The target is an FCP1 homology domain-containing protein from Candidatus Campbellbacteria, possibly just one domain of it, and the binder is a 69-residue minibinder.

Target sequence: MNTKLLLSIREQIEKSKVKRNKYVIAFDLDETLWDFVPMDSDEEPKPIWDNIAVVNELFKDDSLAIVLYTSRRVEDFFETTSLLEKYGVKYHSLQFGKMKFDVLVDDKSVNPTA

Starting binder: SAEKFMRGHAKRSKDPRARRLYDEFLALKKRLPEGDPEFQRQQEEIFVKGVEVKEDDQLRKIYGLPPNQ

This is the structural model for those sequences.
């Protein structure tokens, strides 16, 4: 398990200026839960088990909602959900249409790289 | 499959768009054979709208909002 990632997420929740009964945690897919592979490739993305374990650990917490937020297109829904099912990723919502960017500057971001 | 996804969502959702999209899909199946390229094109369009409605349903549930009317 990527324990550094897990602790970073829990710290961010503790620092939240708004106290709520439910906190929403958004995870990316490509380069976060599995390696990036172009959609036209025959290769299956390799899972990043240490990060998937973090998602599944957080999913056990009823005060948290796990949202998977991806720049993949809706047309790739079955391919994406098949990978999530195959790798046993537990989540509450899968949201498409994340904007593609080169760099994100944001006060709520956490780096998933070990 | 697309049909299983749309049927399941229409059964559980209180958003009337979920049922309308499933009915639209069933009507498509009566008009065109599944091997027809036009069937495939129209099925994808209906399916994409269905996923968007499902996304809205899920977010409303997460944030404790009423179903879309």
């Amino acid at each position: 398990m990527n324990t550094k990632l897990l602790l970073s997420i829990r710290e961010q929740i503790e620092k939240s200026k708004v106290k709520r009964n439910k906190y929403v945690i958004a995870f990316d897919l490509d380069e976060t839960l599995w390696d990036f592979v172009p959609m036209d490739s025959d290769e299956e993305p390799k899972p990043i088990w240490d990060n998937i374990a973090v998602v599944n650990e957080l999913f056990k917490d009823d005060s948290l909602a796990i949202v998977l937020y991806t720049s993949r297109r809706v047309e790739d829904f079955f391919e994406t959900t098949s990978l999530l099912e195959k790798y046993g990723v537990k989540y509450h919502s899968l949201q498409f249409g994340k904007m593609k960017f080169d760099v994100l500057v944001d006060d709520k971001s956490v780096n998933p790289t070990a | 499959s697309a049909e299983k996804f749309m049927r399941g969502h229409a059964k559980r959702s209180k958003d009337p768009r979920a049922r309308r999209l499933y009915d639209e899909f069933l009507a498509l199946k009566k008009r065109l054979p599944e091997g027809d390229p036009e069937f495939q094109r129209q099925q994808e369009e209906i399916f994409v709208k269905g996923v968007e409605v499902k996304e809205d349903d899920q977010l409303r549930k997460i944030y404790g909002l009423p179903p879309n009317q």

The site on the target includes F77 and F78 on a helix, V74 and E75 in a loop, and a strand surface made of V24, A65, V67 and S93 to F96, along with loop residues R20, K22 and H92. The binder faces it with helices 1 and 3.

All structures are predicted, and each replacement's effect is inferred from the modelled interface rather than measured. Every mutant is made from the baseline, the best binder so far.

## Mutant 1

Problem: Would Q58->I, in helix 3, tighten or loosen the predicted grip on the target?

Solution: Neither, likely. Glutamine hydrogen-bonds to target S93, while isoleucine can only rest against it. New contacts, from binder E55 to target L94 and binder Y63 to target R20, may offset the lost bond. The starting design remains the baseline.

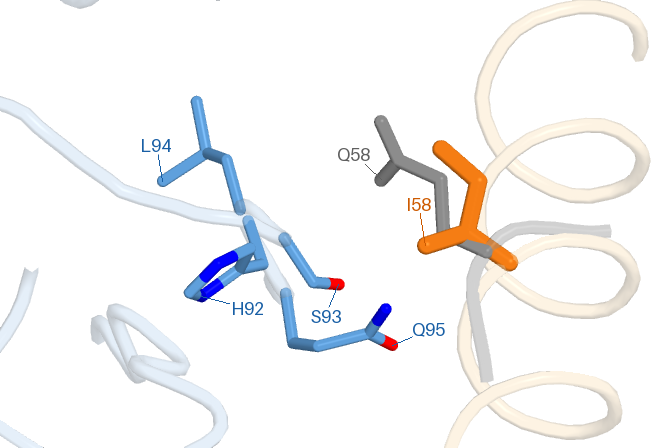
Q58->I near target S93 and L94, with the old side chain gray, the new one orange and target residues blue. Only one of the repeated predictions is pictured each time, with dashes for its possible hydrogen bonds; the description keeps to bonds found in a majority of the models.

## Mutant 2

Problem: Would the A2->E mutant be predicted to outcompete the baseline for the target?

Solution: Plausibly not; they look evenly matched. Alanine and glutamate both touch target F78 from the start of helix 1, and the added charge finds no partner. A2 stays.

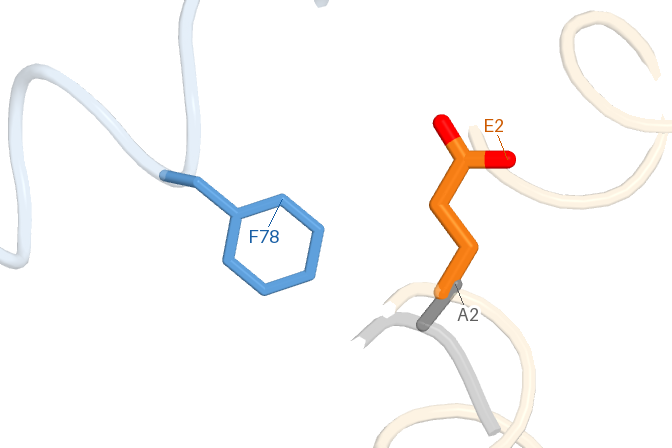
A2->E beside target F78.

## Mutant 3

Problem: Does I62->H outperform the baseline in modelled binding?

Solution: No, it underperforms badly. I62, in helix 3, lies against target A65, whereas the histidine mutant cannot be placed reliably on the target. A polar ring probably suits this small nonpolar contact poorly, and I62 is kept.

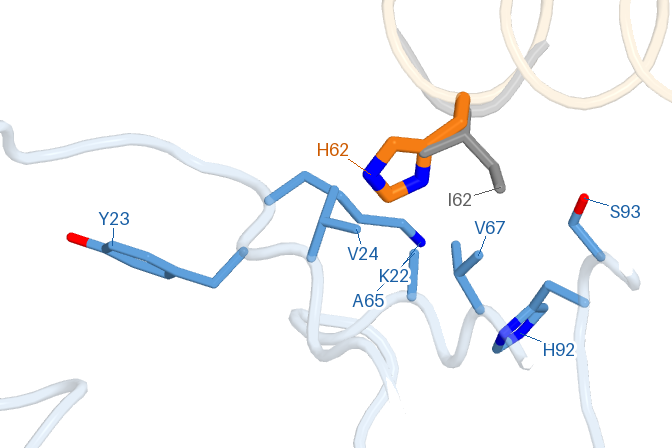
I62->H laid onto the baseline's pose, near target V24, A65 and V67.

## Mutant 4

Problem: What is the expected affinity change for E44->M/Q58->E?

Solution: An increase. Binder E44, in helix 3, sits close to target E75, another negative charge; methionine keeps the contact without the repulsion. E58 hydrogen-bonds to target S93 just as glutamine does. Charge relief is the likelier explanation, though neither replacement is tested alone. Both enter the baseline.

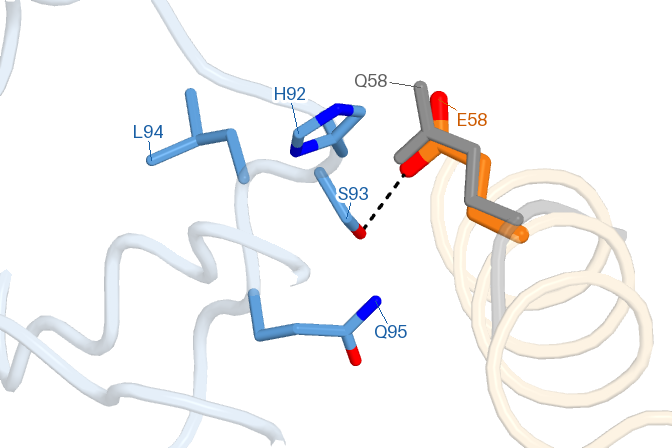
Q58->E beside target H92 to Q95.

## Mutant 5

Problem: What is V51->F likely to do to predicted binding?

Solution: Likely diminish it greatly. V51 sits in helix 3 among target V74, F77 and F96. With phenylalanine, no dependable bound structure emerges, suggesting that this hydrophobic cluster has no room for a ring. The baseline keeps V51.

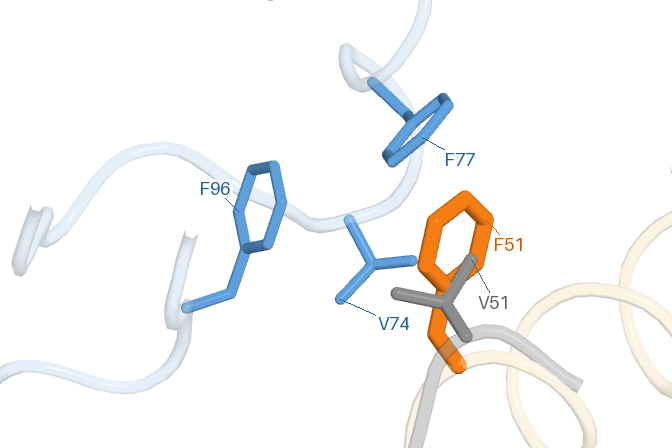
V51->F laid onto the baseline's pose, among target V74, F77 and F96.

## Mutant 6

Problem: Might V51->I/E58->K be expected to bind the target more poorly?

Solution: Yes, much poorer binding is expected, and the binder's placement becomes uncertain. Isoleucine may crowd target V74, F77 and F96, or lysine may fail to reproduce glutamate's hydrogen bond to target S93. The effects cannot be separated, and neither replacement is kept.

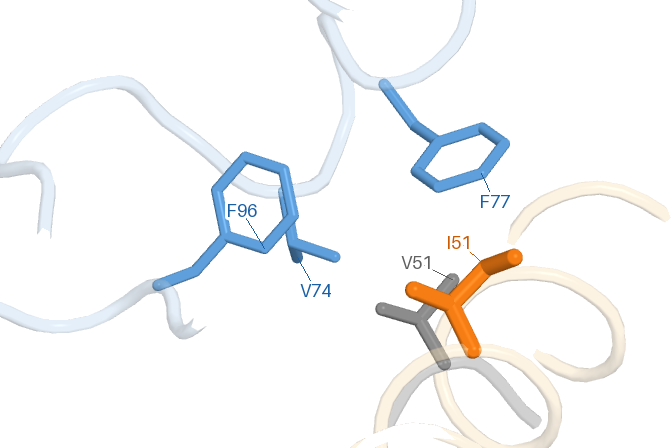
V51->I with target V74, F77 and F96.

## Mutant 7

Problem: Would V51->A/Y63->L tighten or loosen the modelled grip?

Solution: Loosen it, by a lot. The binder no longer settles convincingly on the target. Alanine could underfill the space valine occupies, while leucine could lose tyrosine's contact with target V24, late in helix 3. Either loss of bulk might be responsible, and the baseline stands.

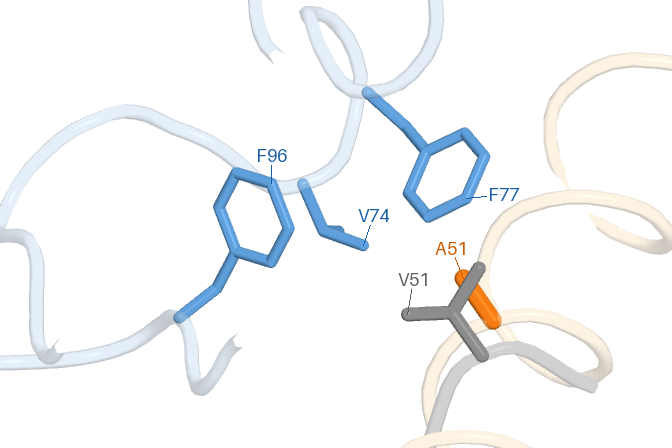
V51->A with target V74, F77 and F96.

## Mutant 8

Problem: Would E58->L be predicted to outcompete the baseline?

Solution: No, plausibly it would lose. Leucine gives up the hydrogen bond to target S93 and only grazes that residue and H92. Contacts gained by binder V48 and Y63 apparently do not compensate. Since isoleucine loses the bond harmlessly in mutant 1 while staying against S93, poorer packing may matter here too. E58 stays.

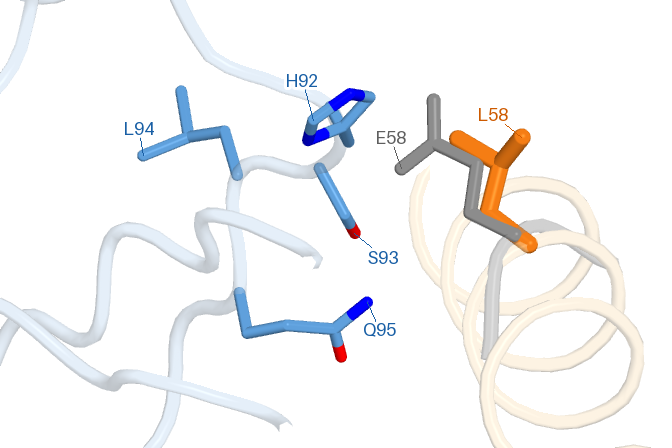
E58->L beside target H92 and S93.

## Mutant 9

Problem: Does M44->F/E58->R outperform the baseline in computed binding?

Solution: No, it falls far short, with no trustworthy bound arrangement. A rigid ring may fit beside target E75 less well than flexible methionine, and long, positive arginine may upset the contact with target S93. The cause is unresolved, and both are dropped.

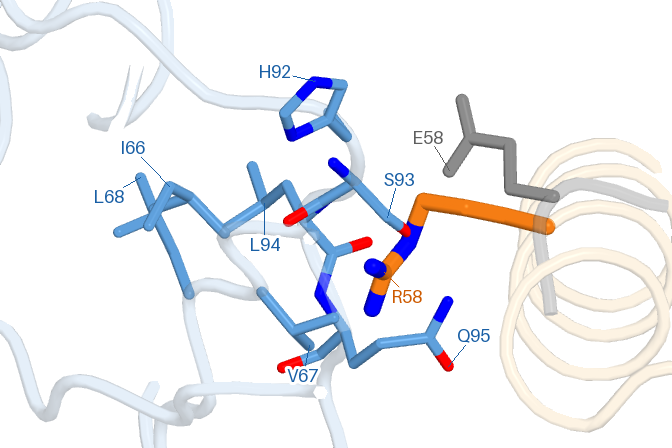
E58->R laid onto the baseline's pose, near target V67, H92 and S93.

## Mutant 10

Problem: What is the expected affinity change for L59->Y?

Solution: None to speak of. Leucine in helix 3 leans on target Q95, which tyrosine merely brushes, while binder V48 picks up a contact with target E75. The larger side chain seems tolerated without being useful, and L59 remains.

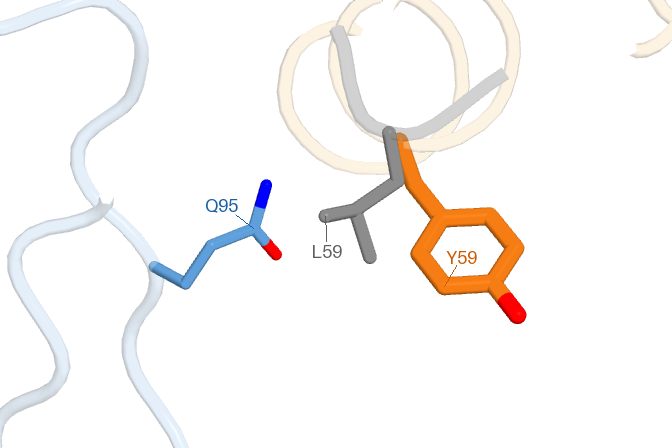
L59->Y beside target Q95.

## Mutant 11

Problem: What is A2->R likely to do to predicted binding?

Solution: Likely enhance it. In this baseline alanine hardly reaches target F78, whereas arginine lies against it. A long, positively charged side chain can interact favorably with an aromatic ring, which may explain why arginine helps where glutamate does not. R2 is carried forward.

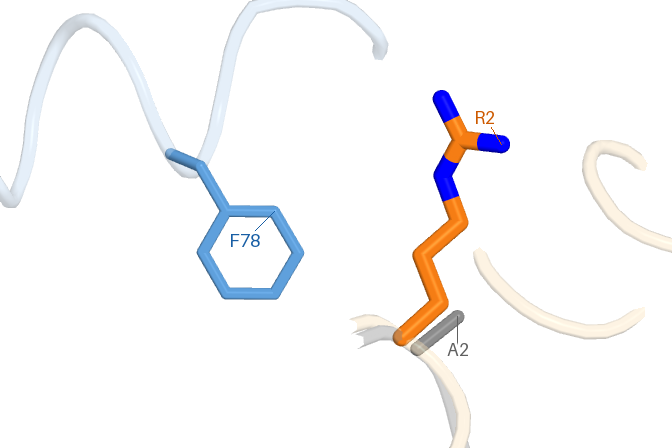
A2->R beside target F78.

## Mutant 12

Problem: Might F5->V/E58->L be expected to bind more poorly?

Solution: Yes, far poorer binding is expected. F5, in helix 1, meets target F77; valine touches both F77 and F78 but cannot offer ring-to-ring contact. Leucine again forfeits the hydrogen bond to target S93. The drop exceeds that for E58->L alone in an earlier baseline, hinting that the ring matters. Neither is adopted.

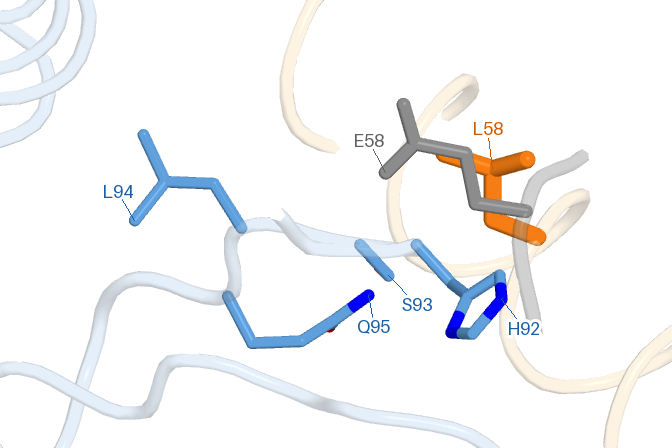
E58->L near target H92, S93 and Q95.

## Mutant 13

Problem: Would R2->K/H9->Q tighten or loosen the predicted grip?

Solution: Tighten it. The contacts at these helix 1 positions do not explain why: lysine touches target F78 less than arginine does, and neither residue at position 9 steadily meets the target. The benefit may be indirect, as binder K54 now reaches target F77 and binder Y63 reaches target R20. Both replacements join the baseline.

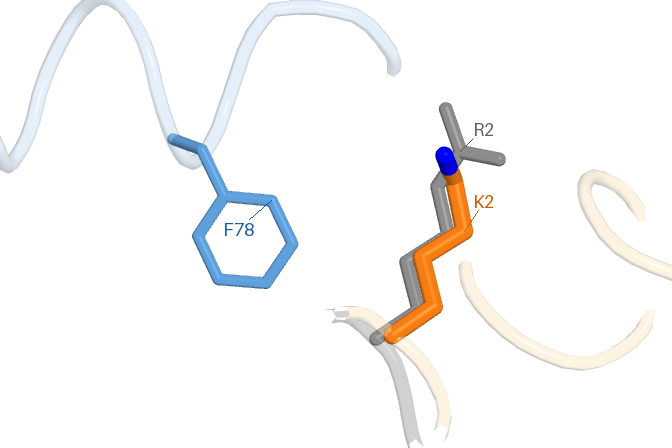
R2->K beside target F78.

## Mutant 14

Problem: Would K2->P/K54->W be predicted to outcompete the baseline?

Solution: No, plausibly it would lose heavily, and its position on the target is unclear. K2 only skims target F78, but proline could alter the start of helix 1. In helix 3, tryptophan may be too bulky where lysine meets target F77. Either could contribute, and both lysines stay.

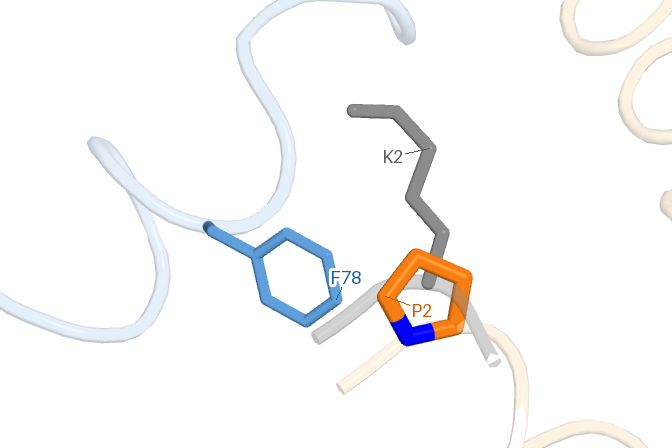
K2->P laid onto the baseline's pose, beside target F78.

## Mutant 15

Problem: Does K2->R/E55->R outperform the baseline in modelled binding?

Solution: No, it underperforms. E55, in helix 3, lies against target Q95 and F96 and makes hydrogen bonds involving backbone atoms with both. R55 retains only the packing against Q95. That loss probably outweighs R2's fuller contact with target F78 and a new one between binder I62 and target H92. The baseline is unchanged.

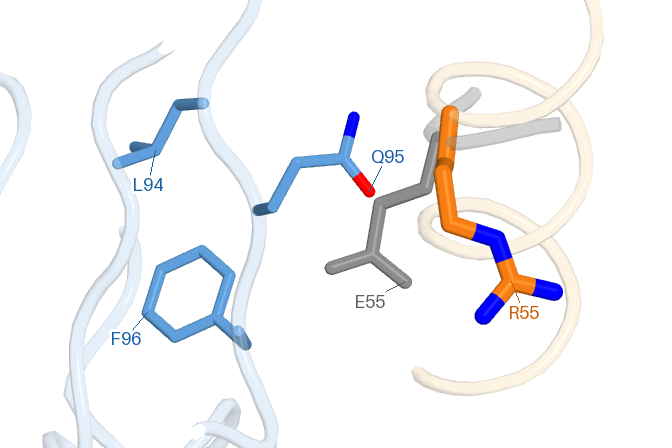
E55->R beside target L94, Q95 and F96.

## Mutant 16

Problem: What is the expected affinity change for M44->I/F47->L?

Solution: A decrease. F47, in helix 3, spans target F77 and F78, but leucine reaches only F78, and isoleucine at 44 scarcely meets target E75. Both contacts thin out, and those that binder K2 and F5 gain with F78 seem insufficient. M44 and F47 are retained.

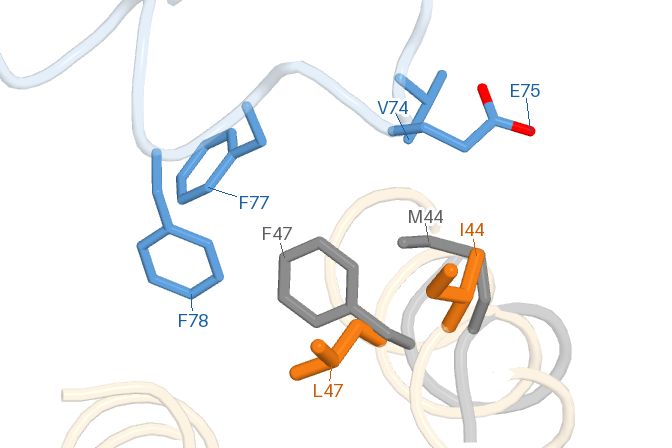
M44->I/F47->L near target V74, E75, F77 and F78.

## Mutant 17

Problem: What is E55->N/L59->T likely to do to predicted binding?

Solution: Likely diminish it sharply. No reliable complex is obtained. Both original residues rest on target Q95, and E55 also hydrogen-bonds to the backbone of target F96, so the shorter replacements may fail to reach this strand. Neither is kept.

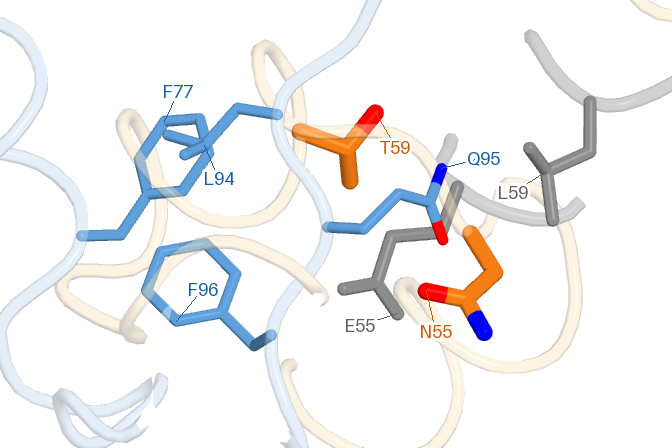
E55->N/L59->T laid onto the baseline's pose, near target Q95 and F96.

## Mutant 18

Problem: Might K2->P/M44->E be expected to bind more poorly?

Solution: Yes, much poorer binding is expected. Glutamate puts a negative charge back beside target E75. Proline does contact target F78, and binder E58 gains a hydrogen bond to the backbone of target L94, but these bring no rescue. Repulsion would agree with mutant 4, although proline may share the blame. The baseline stands.

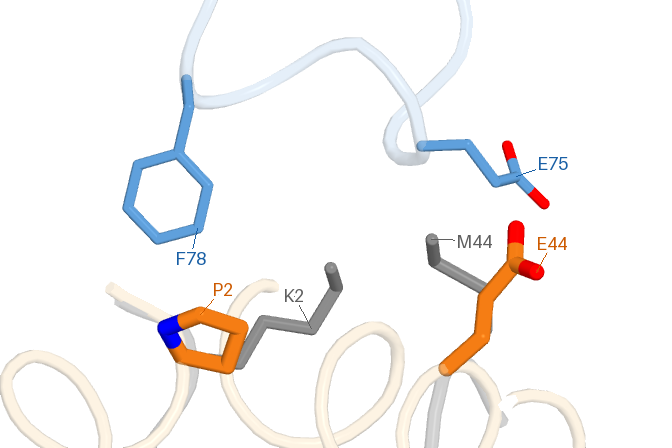
K2->P/M44->E with target E75 and F78.

## The resulting design

The best design overall is mutant 13, which carries A2->K/H9->Q/E44->M/Q58->E relative to the start and is predicted to bind far better, with a confidently modelled interface.

Final binder: SKEKFMRGQAKRSKDPRARRLYDEFLALKKRLPEGDPEFQRQQMEIFVKGVEVKEDDELRKIYGLPPNQ

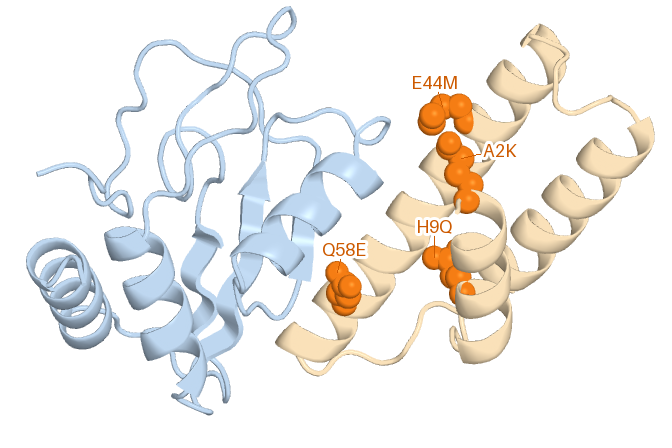
The final complex, with the target pale blue, the binder pale orange and side chains that differ from the start as orange spheres.

## What the target wants

The predictions favor a hydrophobic center, with binder F5, F47, V48 and V51 covering target V74, F77, F78 and F96, and K54 also lying against F77. Valine looks best at 51: phenylalanine fares badly alone, as do isoleucine and alanine in double mutants. Aromatic rings seem preferable at 5 and 47, though that evidence comes only from paired replacements.

Along the target's strands, the predictions favor glutamate at binder 55 for hydrogen bonds to Q95 and F96, and a residue at 58 that stays snug against S93, as glutamate does. Binder I62 supplies nonpolar contact with target A65, Y63 covers target R20 and V24, and position 59 accepts leucine or tyrosine. Elsewhere they favor uncharged methionine at 44 and a long positive side chain at 2, either arginine or lysine together with Q9.

The main things to avoid are a negative charge facing target E75, a ring at binder 51, histidine at 62 and leucine at 58. Proline at 2, tryptophan at 54 and positive charges at 55 or 58 are also suspect, though each appears only alongside another replacement.